# Recognising a charged, partly hydrophobic site on a DUF218 protein

A surface that mixes acidic, basic and greasy side chains poses a difficult problem: a binder must pair with opposite charges while covering the hydrocarbon between them. A largely helical site on a DUF218 domain-containing protein from Ceratobasidiaceae presented this problem to a nanobody. All structures and binding effects here were computed and would need confirming by experiment.

Target sequence: MDHLIMVPGHAIWKGGDPSEYEKDSEWVLDVAQAGRGNPKAFYAHIAKGAELALADKNSLLVFSGGQTRKPTHLTEAQSYLSLALASKLLPTTSSDTFLRATTEDFALDSYQNLIFSIARFKERTGRYPNRITVVGFGVKKQRFEKLHARAIRWPVKSFSYVGVDVVDQVDLEVAEDGEHKNGFIPYMHDLYGCHDFLAAKRRSRNSAARFHPYYTSAPELVGLLDWCPPSRHLLFSGPLPWSRRA

Starting nanobody: QVQLVESGGGLVQAGGSLRLACIASGRRASRYDRAWFRQAPGKEREFVAAINSIDGSTYYGESVKGRFTISRDNAKNTVYLQMNRLKPEDTAVYFCAADRVIFLFFERGEDIDFWGQGTQVTVSS

Modelled complex:
Amino acid sequence: MDHLIMVPGHAIWKGGDPSEYEKDSEWVLDVAQAGRGNPKAFYAHIAKGAELALADKNSLLVFSGGQTRKPTHLTEAQSYLSLALASKLLPTTSSDTFLRATTEDFALDSYQNLIFSIARFKERTGRYPNRITVVGFGVKKQRFEKLHARAIRWPVKSFSYVGVDVVDQVDLEVAEDGEHKNGFIPYMHDLYGCHDFLAAKRRSRNSAARFHPYYTSAPELVGLLDWCPPSRHLLFSGPLPWSRRA
Amino acid sequence: QVQLVESGGGLVQAGGSLRLACIASGRRASRYDRAWFRQAPGKEREFVAAINSIDGSTYYGESVKGRFTISRDNAKNTVYLQMNRLKPEDTAVYFCAADRVIFLFFERGEDIDFWGQGTQVTVSS
């Protein structure tokens, strides 16, 4: 396997009737997510990730997202995989496809979705990926391509972001302004999400005190995992398994 | 989506000064980092200067540091390159560039989304 397909989680499916996936009541949502049709998008991301994994026998599908909601012990990643299986998006009779899906259960933000999924890929396959495909909301494409992938010096030609949006009249300008203000600008100021505002958000999402194993299971990444520069635009320059110096 | 138009190039004697301008237009152009690159005949494109779209931080290539100054006028969507103490080695076509984050890759230029057509700067000895 050489291709990481990563689907970042945005909420937690409660594990009810999979045919009811569109209903907000089937999910543990933040207040900002309620009443916006977001569950349709979550399912669409899961389905696209499954489709891409079925089309590439050298891929590992990773659902990524930790235990980010207080009323449940489930992780975003586990809930996404559960919905994929319950909805029969991954065939149970195909060992190649079934064995090629897993969860990354520790990420607390979009930067960690990326770096932890790379570590998880190493855990499952014994090697780092050569190519990454991320499936998510279209408005987050530049956050992943221009900030997150660049922060870890991932080769541009080997990184793809597949935006999947549902048709229900997303106000493009409102969504773009929200992403700019609440996603892109914060990560411009803090590439690794480890200072002030982003650090506080990361801590608040880990009330269950779950700590990742990647210092042990992906030791080549320890320098990057510990990197939190005082100068918020200073790139990590140490060795990486996919690196040549940028 | 974003269009860039350079101006201000020309012929100048060594030791002289020149000011380039780059006007941006297009949807949400103010959200893009802006930069100058240059290319002399037979050479690779070289990073000159960049300015961050959010906090206005500036970055310079080693060969121009201390001599060139990048600045911006947000009201006009215009970025300037003030070039002082010009040398014959500064002779090149100067390109304006725009991307969401230039300072992460300012030595390479390969991932930059938008480029201007360039303006010629010639420094006579």

Numbering runs sequentially along each chain, with no antibody scheme; every residue cited above position 125 is the target's. Initially, arginines in the binding loop CDR1 faced the target's Glu176 and Asp177, CDR2 rested on Ile185 and Met188, and CDR3 spanned Lys146, Arg150 and a hydrophobic patch around Phe184. Each trial modified the best design so far, called the template, and was compared with it.

## Trial 1

Mutating aspartate 33 to tryptophan (CDR1), valine 101 to phenylalanine and leucine 104 to proline (both CDR3) was predicted to be severely damaging. No reliable complex emerged. Val101 had nestled against the target's Leu147 and Phe184, and Leu104 against Arg150, Leu191 and Leu235. Extra bulk or a backbone constrained by proline may have spoiled that fit.

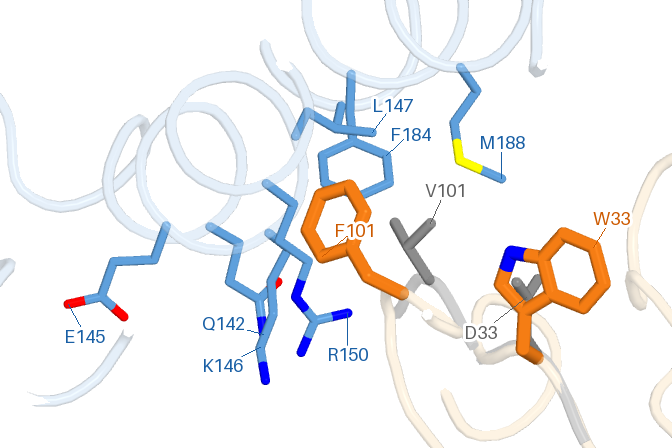
Valine 101 to phenylalanine and aspartate 33 to tryptophan, overlaid on the template's pose near Leu147, Phe184 and Met188, with old side chains gray, new ones orange and target residues blue. In every panel, a dashed line is a polar contact in that particular model; the text counts only contacts that most of the models share.

## Trial 2

With arginine 27 to methionine, aspartate 33 to arginine (both CDR1) and arginine 100 to tryptophan (CDR3), predicted affinity was far lower, and the binding position became uncertain. Arg27 had paired with the target's Glu176, while Arg100 had hydrogen-bonded to Gln142 and His180. Neither replacement offered arginine's charge or array of hydrogen-bond donors.

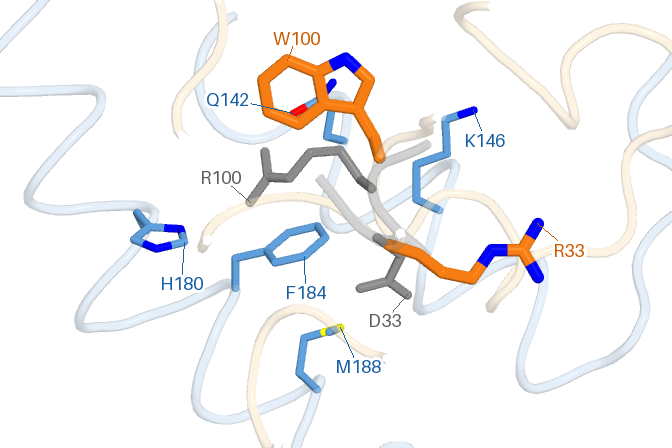
Arginine 100 to tryptophan and aspartate 33 to arginine, overlaid on the template's pose near Gln142, His180 and Phe184.

## Trial 3

Changing arginine 27 to glycine and aspartate 33 to glycine, both in CDR1, was expected to reduce affinity. The salt bridge to the target's Glu176 vanished, as did Val101's backbone hydrogen bond to Arg150. Asp33 had made no lasting contact, so the missing charge pair was a plausible cause, though glycines could also have loosened the loop.

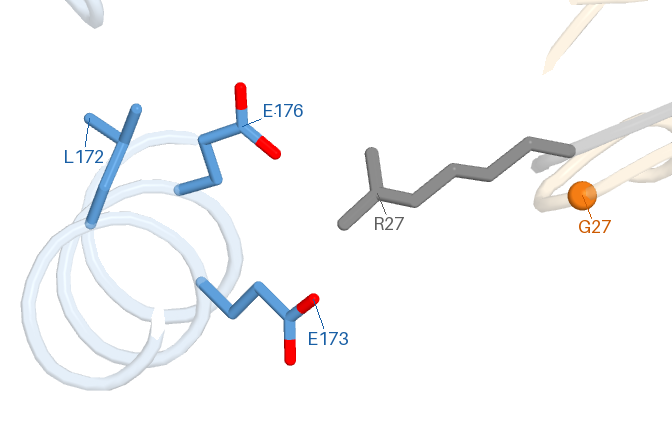
Arginine 27 to glycine, with the target's Glu173 and Glu176.

## Trial 4

Computed binding fell sharply with arginine 31 to tyrosine (CDR1) and arginine 100 to alanine (CDR3). The variant had no trustworthy placement. Arg31 had paired with the target's Asp177 and leaned on His180. Alanine was too short to replace Arg100's hydrogen bonds or its packing on Phe184, although the two mutations' effects could not be separated.

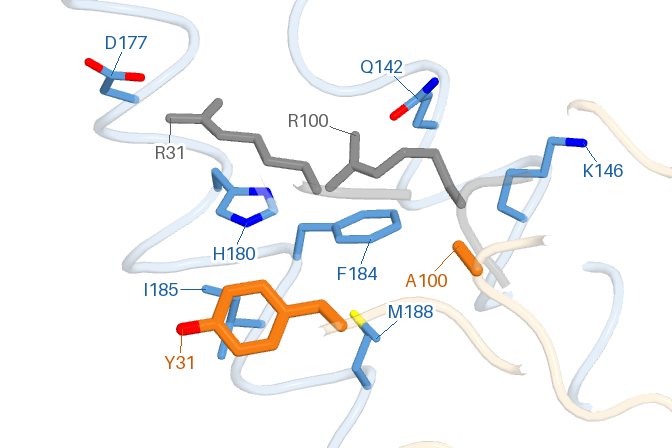
Arginine 100 to alanine and arginine 31 to tyrosine, with the target's Gln142, Asp177, His180 and Phe184.

## Trial 5

Arginine 31 to serine (CDR1), asparagine 52 to glutamine (CDR2) and phenylalanine 103 to leucine (CDR3) together lowered predicted affinity greatly. The complex was too uncertain to inspect. Serine probably could not cover the target's His180 as Arg31 had. Asn52 had only grazed Met188, whereas Phe103 had lain against Met188 and His233.

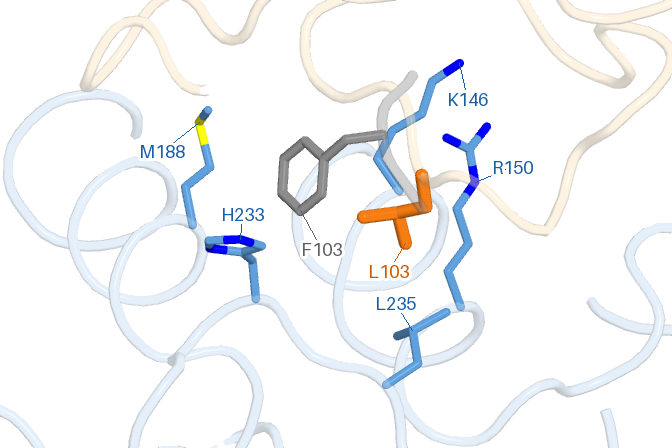
Phenylalanine 103 to leucine, with the target's Met188, His233 and Leu235.

## Trial 6

The combination of isoleucine 54 to valine, tyrosine 59 to asparagine (both CDR2) and aspartate 113 to leucine (CDR3) was predicted to be highly damaging, leaving no dependable binding arrangement. Ile54 had rested on the target's Ile185 and Met188, and Tyr59 had brushed His233. Leucine could not keep Asp113's salt bridge to Lys146, one possible explanation.

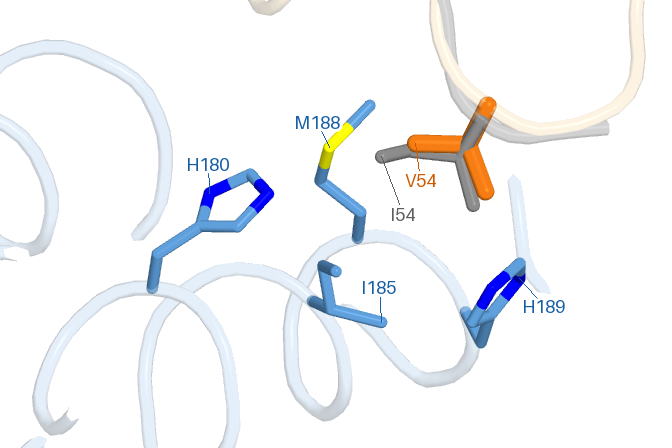
Isoleucine 54 to valine, with the target's Ile185, Met188 and His189.

## Trial 7

After arginine 31 to tryptophan (CDR1) and asparagine 52 to serine (CDR2), the modelled interface improved. Trp31 gave up the salt bridge to the target's Asp177 but both stacked against and hydrogen-bonded to His180, roles suited to a broad indole ring with an NH donor. Ser52 made little contact, yet nearby Asp55 gained a salt bridge to Arg232, so either mutation might have helped. This variant became the template.

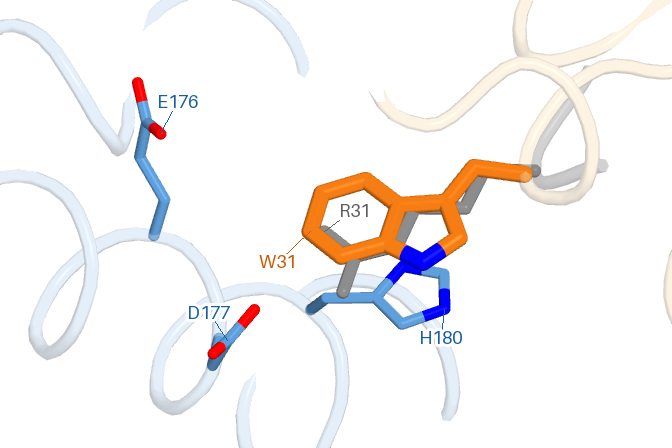
Arginine 31 to tryptophan, with the target's Glu176, Asp177 and His180.

## Trial 8

Isoleucine 54 to valine (CDR2) with arginine 108 to aspartate (CDR3) left predicted affinity about the same. Valine preserved the packing that Ile54 now made on the target's Met188 and His189, suggesting that it had not been the main problem in trial 6. Neither residue at position 108 engaged the target steadily. The template was retained.

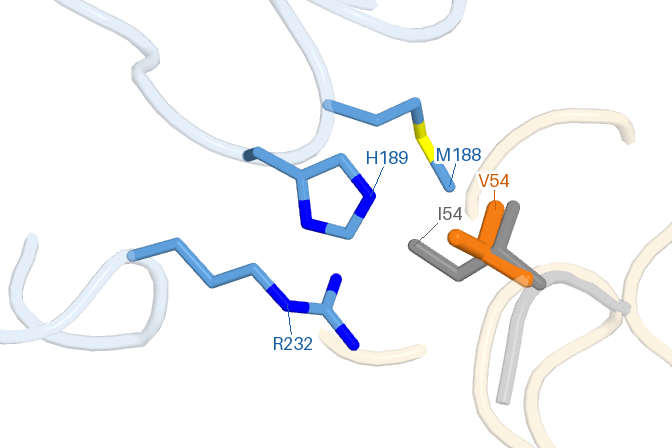
Isoleucine 54 to valine, with the target's Met188, His189 and Arg232.

## Trial 9

Computed binding went up with phenylalanine 103 to serine and aspartate 111 to glutamate, both in CDR3. Ser103 traded aromatic packing on the target's Met188 and His233 for a backbone hydrogen bond to His233. Glu111 largely withdrew from Lys146 and Arg150, with which Asp111 had formed salt bridges. Elsewhere, Tyr59 gained a hydrogen bond to Arg232, and Trp31 settled against Glu176 and Asp177. The local contacts did not explain the gain, but both mutations were carried forward.

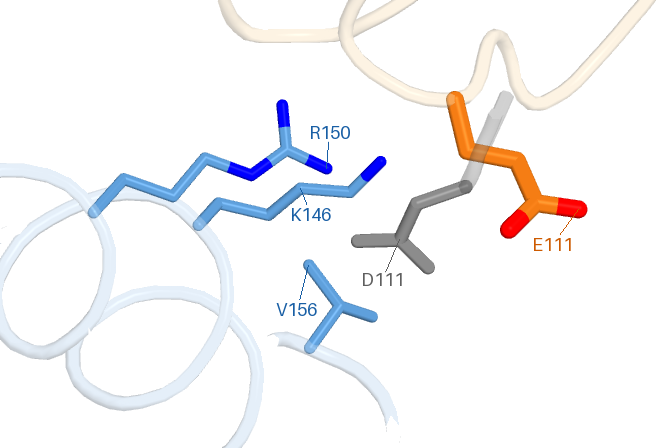
Aspartate 111 to glutamate, with the target's Lys146, Arg150 and Val156.

## Trial 10

Three CDR3 mutations, phenylalanine 106 to tryptophan, arginine 108 to aspartate and glycine 109 to glutamine, were expected to enhance affinity. Arg108 had lain against the target's Leu235; Asp108 instead formed a salt bridge with Arg150, against which Glu111 now packed. Positions 106 and 109 remained without steady contacts. Because Asp108 had found no partner in trial 8, its usefulness probably depended on the surrounding loop. All three entered the template.

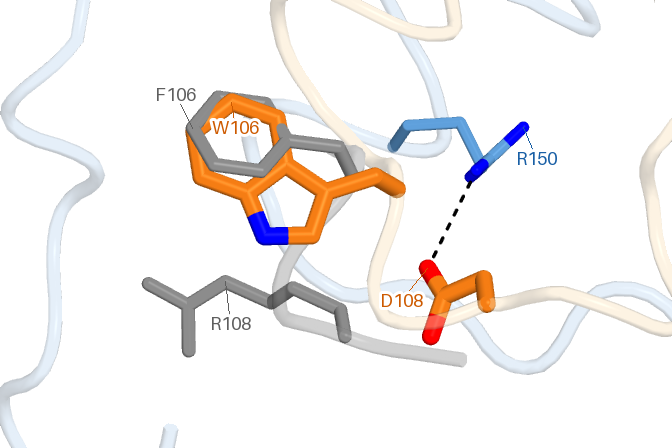
Arginine 108 to aspartate and phenylalanine 106 to tryptophan near the target's Arg150, with the old binder overlaid on the new pose.

## Trial 11

Arginine 27 to lysine (CDR1) and serine 57 to leucine (CDR2) were predicted to be tolerated, with no clear gain. Lys27 switched the salt bridge from the target's Glu176 to Glu173, suggesting that either long cation could find a partner on this acidic stretch. Leu57, like serine, only skimmed Arg232. Neither mutation was kept.

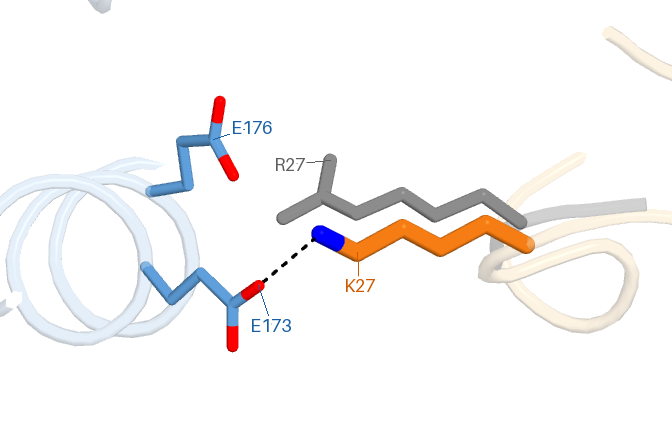
Arginine 27 to lysine, with the target's Glu173 and Glu176.

## Trial 12

With tryptophan 31 to tyrosine (CDR1), aspartate 55 to glutamine (CDR2) and leucine 104 to tyrosine (CDR3), the modelled interface deteriorated badly. Tyr31 still touched the target's His180 but hydrogen-bonded to Asp177 instead. Neutral Gln55 lost the salt bridge to Arg232, and Tyr104 shifted from Leu191 and Arg232 to His233 while staying on Met188. Tyr59 also lost its hydrogen bonds, so the Arg232 side of the interface appeared particularly weakened.

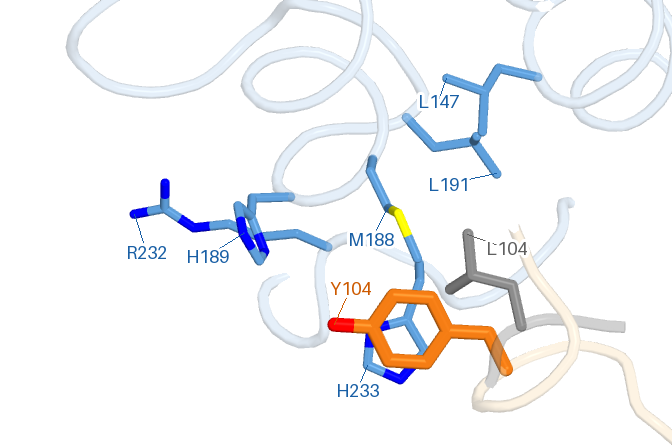
Leucine 104 to tyrosine, with the target's Met188, Leu191, Arg232 and His233.

## Trial 13

Predicted affinity was much lower after aspartate 33 to methionine (CDR1) and arginine 100 to lysine (CDR3). Met33 turned a glancing contact with the target's Met188 into packing. Lys100 kept the hydrogen bond to Gln142 but not that to His180, perhaps because a single amino group could not span both as a guanidinium group had. The Trp31–His180 hydrogen bond and Asp55–Arg232 salt bridge also disappeared.

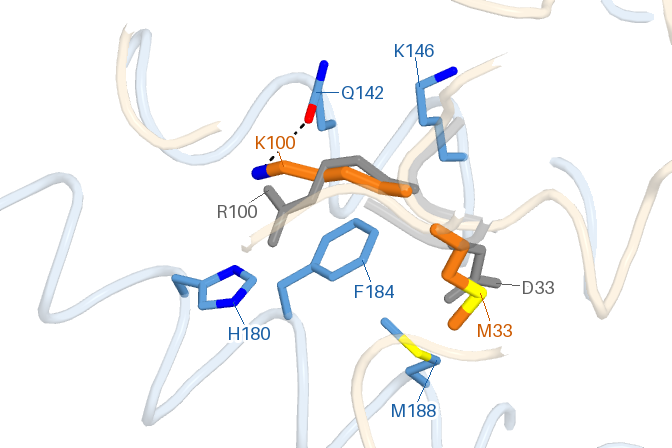
Arginine 100 to lysine and aspartate 33 to methionine, with the target's Gln142, His180, Phe184 and Met188.

## Trial 14

Arginine 100 to lysine and serine 103 to lysine, both in CDR3, drove computed binding far down. Lys103 packed on the target's His233, which serine had only brushed in this template, but Lys100 again missed His180. The Trp31 and Asp55 interactions lost in trial 13 broke again. This repetition implicated position 100, although lysine was never tested alone.

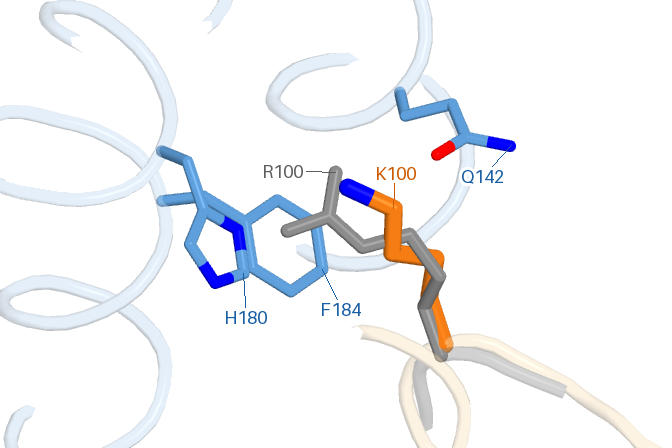
Arginine 100 to lysine, with the target's Gln142, His180 and Phe184.

## Trial 15

Arginine 28 to glycine, tryptophan 31 to arginine (both CDR1) and aspartate 108 to leucine (CDR3) were expected to reduce affinity substantially. Arg31 took over Arg28's salt bridges to the target's Glu176 and Asp177 but lacked tryptophan's hydrogen bond to His180. Leu108 could not pair with Arg150, and Asp55 parted from Arg232. Keeping a cation at the acidic patch apparently did not offset these losses.

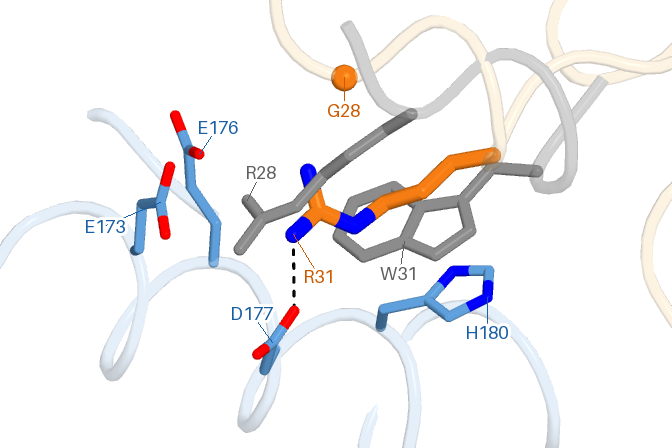
Tryptophan 31 to arginine and arginine 28 to glycine, with the target's Glu176, Asp177 and His180.

## Trial 16

Computed binding was essentially unchanged by arginine 34 to methionine (CDR1) and isoleucine 54 to serine (CDR2). Position 34 had no steady contact either way. Ser54 left the target's Met188, touched Ile185 and hydrogen-bonded to His189, a polar contact that may have compensated for lost hydrophobic packing. The template stayed as it was.

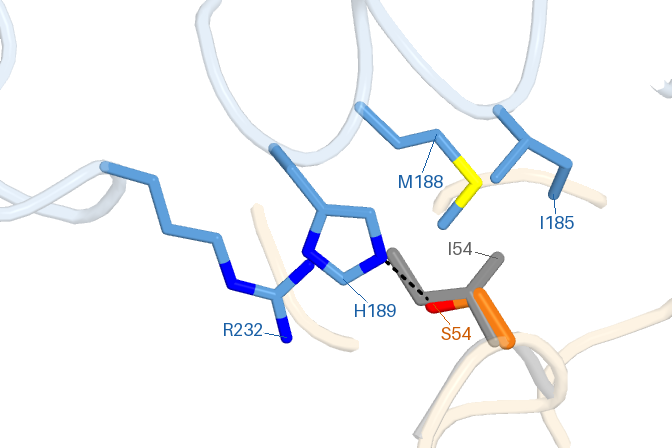
Isoleucine 54 to serine, with the target's Ile185, Met188 and His189.

## What the target asked of a binder

The best design came from trial 10, combining the mutations of trials 7, 9 and 10. Its predicted binding far exceeded that of the starting nanobody, and its interface was modelled with confidence.

Final nanobody: QVQLVESGGGLVQAGGSLRLACIASGRRASWYDRAWFRQAPGKEREFVAAISSIDGSTYYGESVKGRFTISRDNAKNTVYLQMNRLKPEDTAVYFCAADRVISLFWEDQEEIDFWGQGTQVTVSS

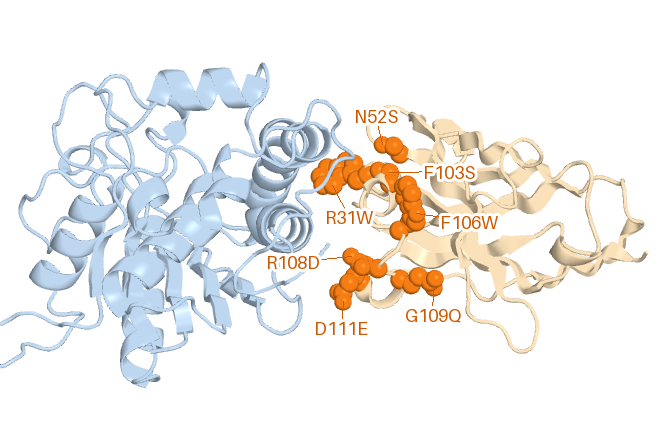
The final complex, with the target pale blue, the binder pale orange and side chains that differ from the start as orange spheres.

The predictions favored charges matched patch by patch: long cations at binder positions 27 and 28 facing the target's acidic helix, Asp55 opposite Arg232, Asp99 and Asp113 opposite Lys146, and Asp108 opposite Arg150. They also favored side chains that could both pack and hydrogen-bond: Trp31 at His180, Tyr59 at Arg232 and His233, and Arg100 lying on Phe184 while linking Gln142 and His180. Aliphatic Val101 and Leu104 covered the hydrophobic patch formed by Leu147, Phe184, Met188 and Leu191, with Phe105 on Arg150 and Leu235. Position 54 accepted aliphatic or small polar residues.

Since mutations always came in groups, the warnings remain inferences. The predictions argued against replacing Arg100, even with lysine, against changing Asp33, against aromatic rings or proline in place of Val101 and Leu104, and against removing the charges at binder positions 27, 28, 55, 108 and 113.